Interviewer: How does a nanobody grip a surface where aromatic and aliphatic side chains lie among charged groups and loop backbone? That is the problem posed by this site on an HK97 gp10 family phage protein from Archaea.

The target sequence is: MYNWEDRVFRYGRGKIMISAETFRDAYRIIKESARNGNYIYYSEVMDKLKRLGHRKINRGTIGGIVGEVSIMVANSTNPSVYPSAIVVKKNSIEPGKGFWGLDRGTNPPSMVPPDKRREALSEYQETVFSRVDEW

The starting nanobody is: QVQLAESGGGLVQPGGSLRLSCSASGGYFGIYSMGWYRQAPGKQRELVASISQTPDGKTNYADSVKGRFTISRDNVEKRVYLEMNNLKPEDTAVYYCNAEKLGVNYWGQGTQVTVSS

This is the structural model for those sequences.
Amino acid sequence: MYNWEDRVFRYGRGKIMISAETFRDAYRIIKESARNGNYIYYSEVMDKLKRLGHRKINRGTIGGIVGEVSIMVANSTNPSVYPSAIVVKKNSIEPGKGFWGLDRGTNPPSMVPPDKRREALSEYQETVFSRVDEW
Amino acid sequence: QVQLAESGGGLVQPGGSLRLSCSASGGYFGIYSMGWYRQAPGKQRELVASISQTPDGKTNYADSVKGRFTISRDNVEKRVYLEMNNLKPEDTAVYYCNAEKLGVNYWGQGTQVTVSS
């Protein structure tokens, strides 16, 4: 069980507050996808969050929302698991560039050199699936 | 490492149908692009159909099988299928299940399909 908290994100020149419940539900959506062995698109996470009544869900906020799920899980797992690794861009198995800015946990994506990212991504994704019962 | 096993091959008359199945064990099935390849005697192995690991499960087919063959996958049961309809003698080959990630390919042992009048 994770203690989700409200978070304020900078968005251009403004600030957007995203509720703890939004992060909890994003976590549950990503977890269910992982249990089924499936990648999930950012658009599908957004659609599911909107159907649950969450506000401020859009292309500008979704990266931060799924990134917060990874930060929480990575801080609570050893070696760290980064669930947002399986949230992918349309027609791809790659996460958005924000994934490589994650700097928490035991093996943070931010420490991976650009020329090693393809292989490292495969390993991050594999741990999301293989360790789904641990996070 | 993923391990693949094909089944469902056999002898069938032209115009007939077969369903190939491929079971996967080991590894995490959903992370692979899956496919069926075939190899007739004296020829190179060729792609028949593929299905992506992306959430859409996009498919591709060789022109020679479009409209007759259908690939599908079941990530929960860790299986991939090839439904083959309106079979022709030129479909005769050993059919191989394939899993691919980052340019690394894994193959099953193959199953023989023979289409003979």

Designer: It has to cover nonpolar patches while satisfying nearby polar groups. The structures and binding effects here, however plausible, are computed rather than measured. Numbering runs sequentially along each chain, without an antibody scheme. Each round is compared with the reference, the best design so far.

Interviewer: Take L102I, in the binder's CDR3. The leucine rests against target R118.

Designer: Predicted binding is essentially unchanged, so leucine stays. Isoleucine meets the same arginine, apparently offering nothing new.

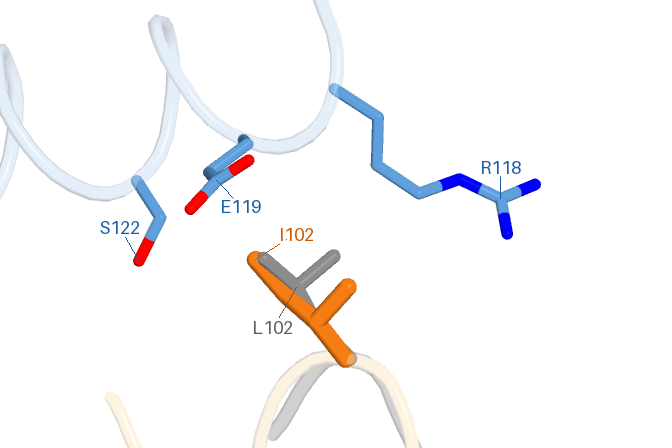
L102I near target R118, E119 and S122, with the old side chain gray, the new one orange and target residues blue. Here and below, any dashes link polar atoms that lie close in one sampled model; the text counts only contacts that most of the models share.

Interviewer: What about T54S in CDR2, where threonine touches target S92?

Designer: It brings a large predicted loss. The variant has no reliable placement, so its contacts cannot be read. Threonine's methyl group may help shape the loop.

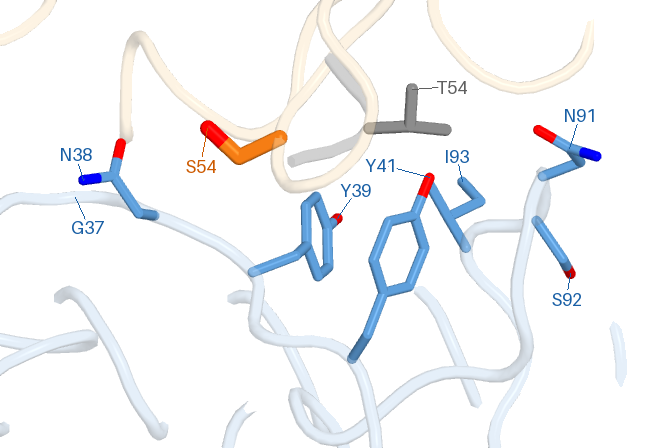
T54S laid onto the earlier pose, near target Y39, Y41 and S92.

Interviewer: In CDR1, Y28 lies against target E126, F129 and S130. What does Y28H do?

Designer: Predicted binding holds about level, and tyrosine stays. Histidine gives up E126 but keeps F129 and S130, suggesting that a smaller aromatic ring can serve.

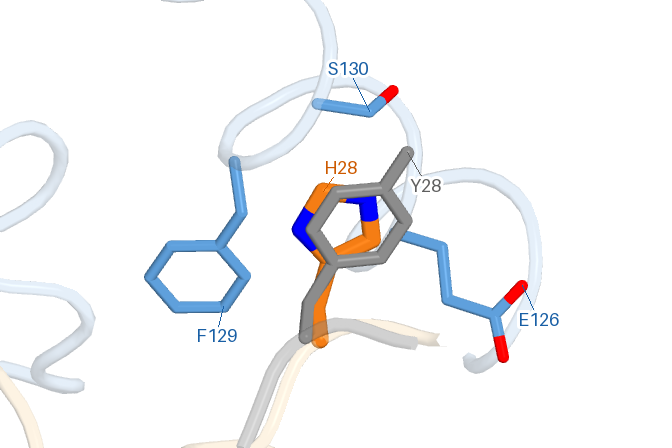
Y28H beside target E126, F129 and S130.

Interviewer: And G30S, also in CDR1? The glycine only grazes target G37 and Y39.

Designer: This is a much better predicted binder and becomes the reference. Serine hydrogen-bonds to the G37 backbone and nestles against G37 and F129. The binder's framework N75 also gains a bond to that backbone. Anchoring this target loop seems to outweigh losing binder I31's contact with Y39 and binder K101's bond to S122.

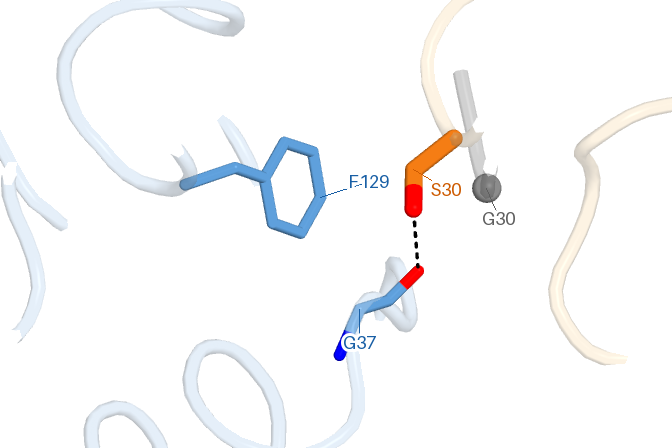
G30S beside target G37 and F129.

Interviewer: S30F replaces that serine, bonded to target G37 and touching F129. What follows?

Designer: Predicted binding is far weaker. Phenylalanine still touches G37, but loses the bond and F129. Binder N75 and V76 also lose close contact with target G37 and N36, so the ring probably crowds this corner.

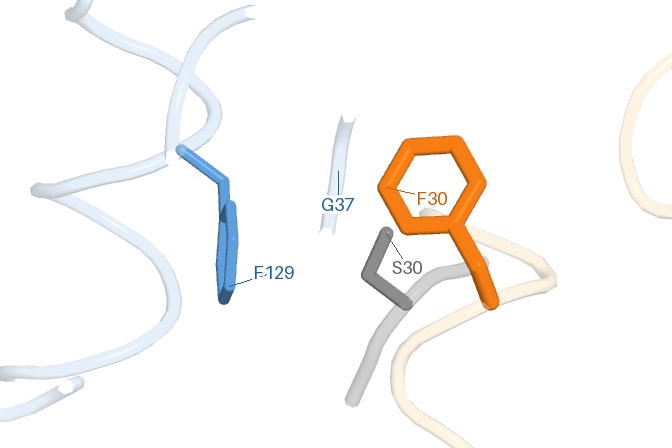
S30F beside target G37 and F129.

Interviewer: CDR2's P55 sits against target Y39, I40, Y41 and V88. How does P55R fare?

Designer: The predicted loss is large. The pose shifts, with arginine forming a salt bridge to E44 and a hydrogen bond to the Y39 backbone. Contact with I40 and V88 disappears, and binder S30 no longer fits against G37 and F129. New polar bonds apparently cannot replace proline's compact fit.

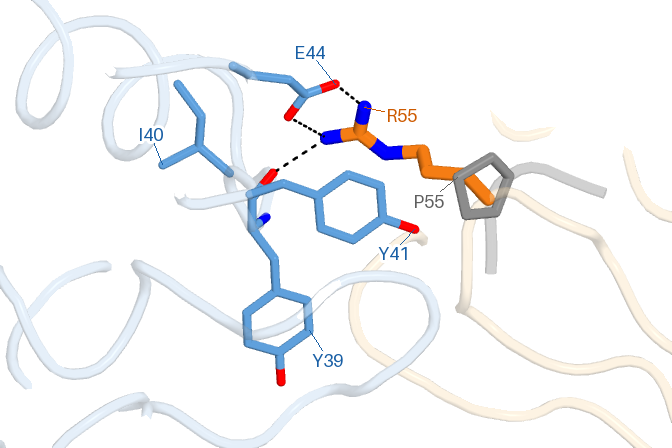
P55R with the old binder laid onto the new pose, near target Y39, I40, Y41 and E44.

Interviewer: Its neighbor D56 touches and hydrogen-bonds to target Y41. What about D56E?

Designer: That makes a poorer predicted binder. Glutamate keeps both interactions, though binder P55 loses target V88. The longer chain may nudge the loop, but the contacts explain little.

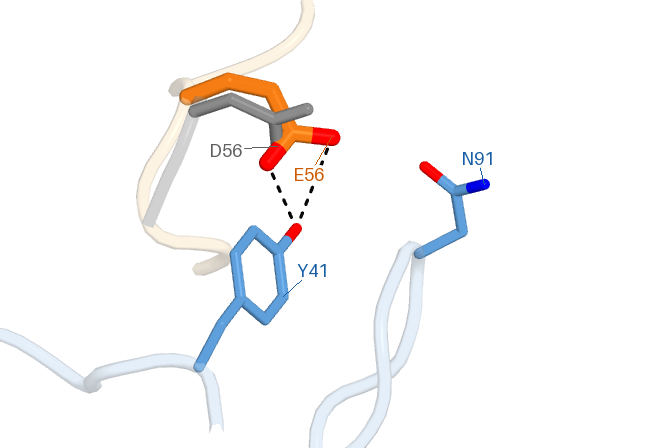
D56E beside target Y41 and N91.

Interviewer: Back in CDR1, I31 leans on target E126 and F129. What happens with I31Q?

Designer: Predicted binding weakens. Glutamine keeps E126 and hydrogen-bonds to the side chain and backbone of S122, but leaves F129. Nonpolar cover for that ring seems worth more.

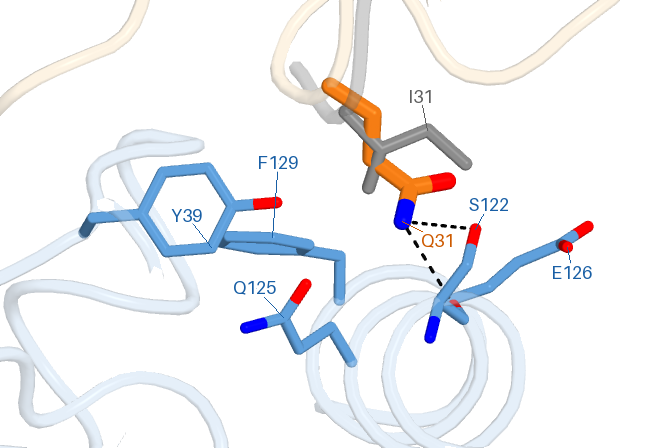
I31Q among target Y39, S122, Q125, E126 and F129.

Interviewer: Y28R changes the tyrosine lying along target E126, F129 and S130. What is the result?

Designer: A much poorer predicted binder. Arginine makes a salt bridge with E126, bonds to the F129 backbone and still touches F129 and S130. However, binder S30 loses its snug fit against G37 and F129, and binder I31 loses E126. A ring at 28 may help seat all of CDR1.

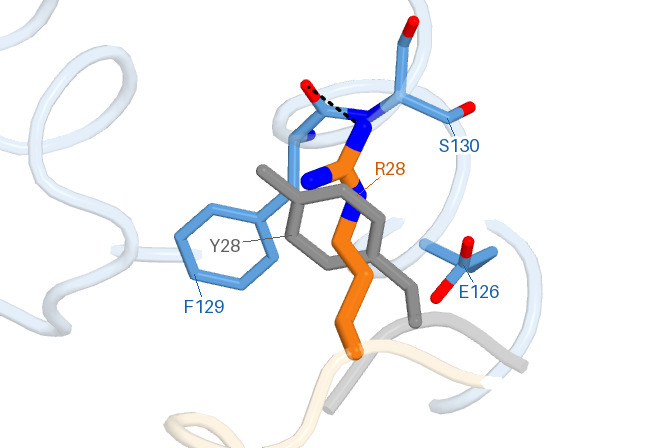
Y28R beside target E126, F129 and S130.

Interviewer: Q53 in CDR2 contacts target Y39 and I93. What does Q53F give?

Designer: A large predicted loss, with no trustworthy pose to inspect. Those neighbors offer nonpolar surface, but a rigid ring may not fit where flexible glutamine does.

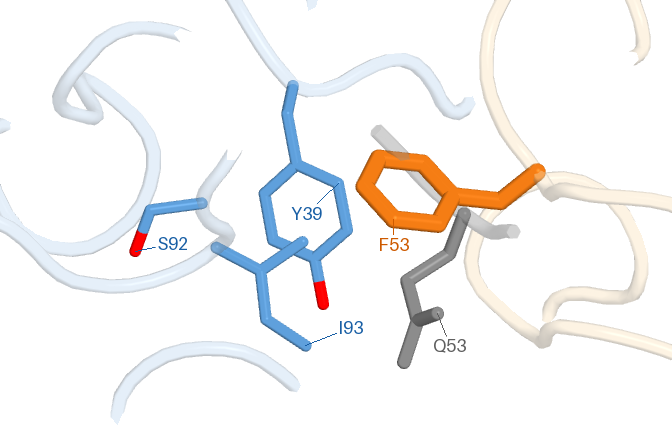
Q53F near target Y39, S92 and I93.

Interviewer: In the current reference, L102 touches target R118 and E119. How about L102N?

Designer: There is no clear predicted gain or loss, so leucine remains. Asparagine still touches R118 and hydrogen-bonds to it and S122. Those bonds may only repay the cost of shedding water.

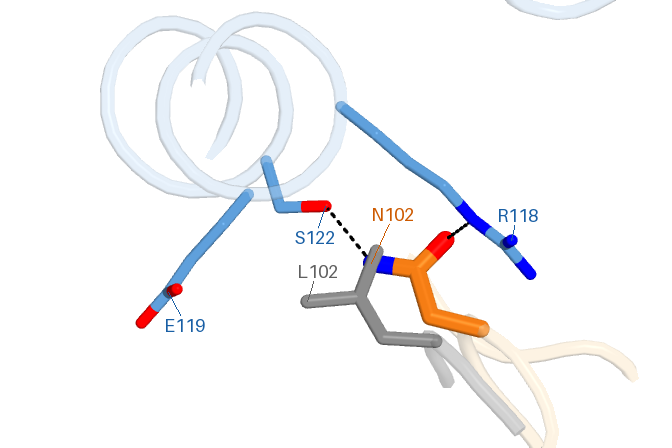
L102N beside target R118, E119 and S122.

Interviewer: Next door, K101 only brushes target S122 and E126. What does K101R do?

Designer: Predicted binding is stronger, and this becomes the reference. Arginine lies against S122 and hydrogen-bonds to Y39, S122 and Q125, although binder P55 loses target V88. The charge is unchanged, so the likely benefit is the broad guanidinium group bridging the target's loop and helix.

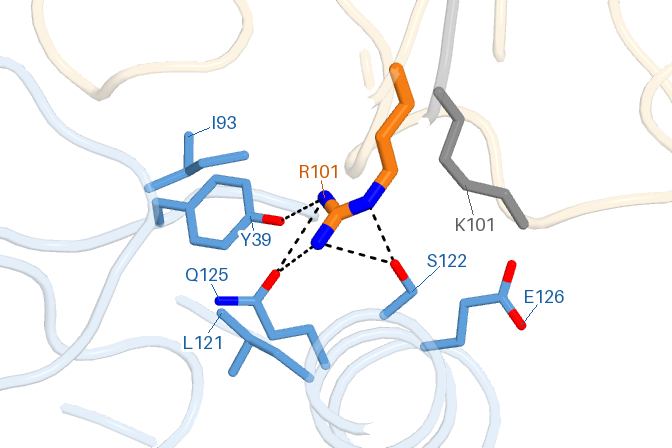
K101R among target Y39, S122, Q125 and E126.

Interviewer: With that arginine present, L102 touches target R118. What comes of L102F?

Designer: It gives a predicted gain and is carried forward. Phenylalanine keeps R118 and reaches I93, E94 and L121. Binder R101 now meets I93 too, and binder I31 regains Y39. The ring probably fills a partly nonpolar space beyond the reach of leucine, isoleucine or asparagine, though the latter two were tried before K101R.

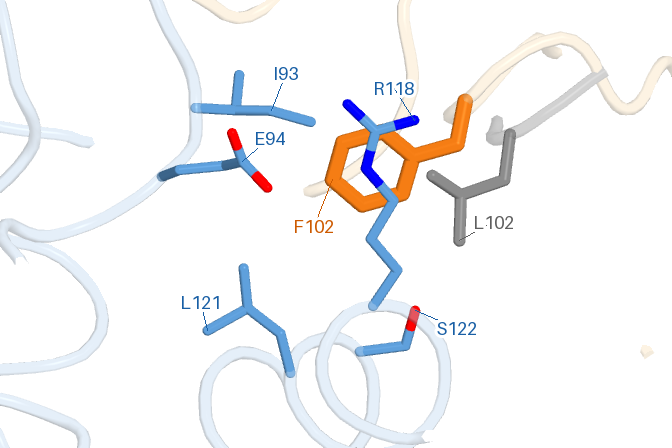
L102F among target I93, E94, R118 and L121.

Interviewer: S30 still bonds to the target's G37 backbone and touches F129. What about S30D?

Designer: Predicted binding is much weaker. Aspartate touches G37 and F129 but loses the hydrogen bond, and binder V76 loses target N36. Serine's hydroxyl can donate to a backbone carbonyl, whereas a carboxylate cannot, which may explain it.

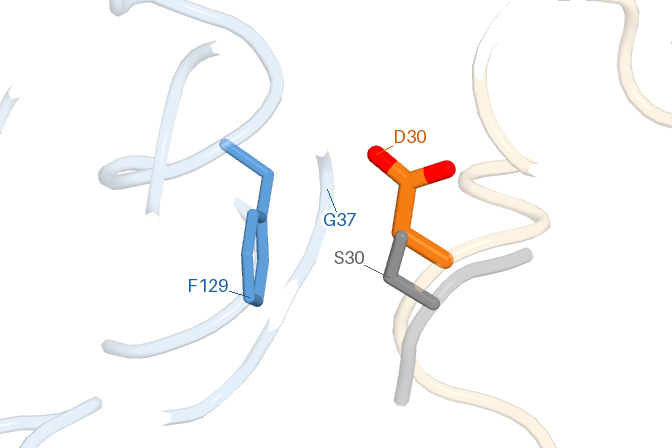
S30D beside target G37 and F129.

Interviewer: And Y28L? Tyrosine contacts target E126, F129 and S130, and its backbone now bonds to E126.

Designer: The result is a large predicted loss. Leucine touches the same residues, but the backbone bond goes, while binder R101 and F102 lose target I93 and E94. With histidine tolerated earlier and arginine not, the flat ring seems to matter for positioning the binder.

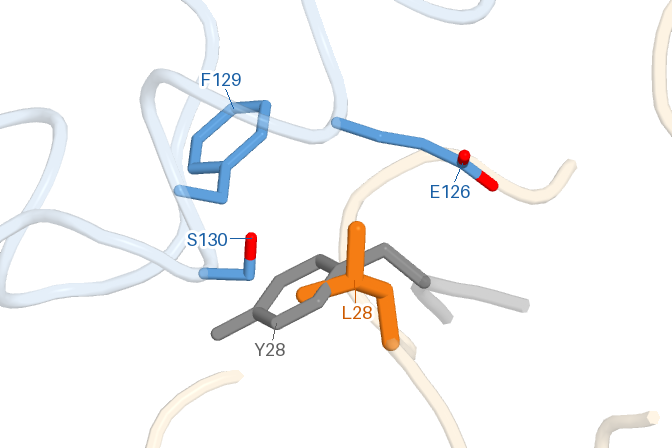
Y28L beside target E126, F129 and S130.

Interviewer: Which design comes out best overall?

Designer: The one carrying G30S/K101R/L102F, a far better predicted binder than the start, with a confidently modelled interface.

Its sequence is: QVQLAESGGGLVQPGGSLRLSCSASGGYFSIYSMGWYRQAPGKQRELVASISQTPDGKTNYADSVKGRFTISRDNVEKRVYLEMNNLKPEDTAVYYCNAERFGVNYWGQGTQVTVSS

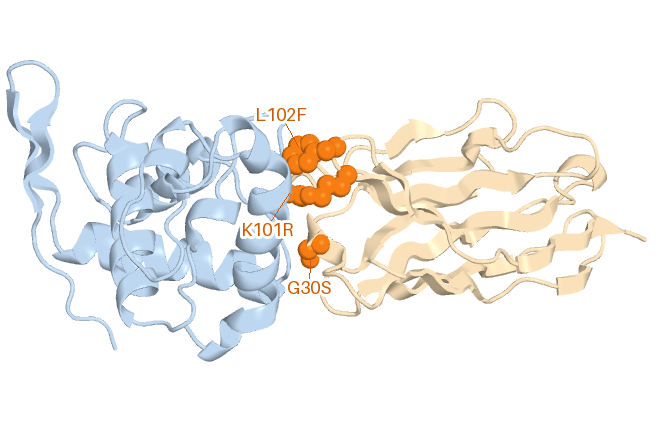
The whole final complex, with the target pale blue, the binder pale orange and side chains that differ from the start as orange spheres.

Interviewer: So what does this target want from a binder?

Designer: In CDR1, the predictions favor an aromatic ring at 28 and nonpolar isoleucine at 31 against target F129, with a small hydrogen-bond donor at 30 for the G37 backbone. Framework N75 and V76 support that corner. In CDR3, they favor arginine at 101, linking target Y39, S122 and Q125, and phenylalanine at 102, spanning I93 and L121.

CDR2 is best left with Q53, T54, P55 and D56, around target Y39, Y41 and I93. In the final model, D56 also pairs with target K90, and binder K58 bonds to N91.

The predictions argue against bulk or negative charge at 30, removing the ring at 28, and even conservative substitutions at 54 or 56. They also discourage trading a close nonpolar fit for extra hydrogen bonds or salt bridges.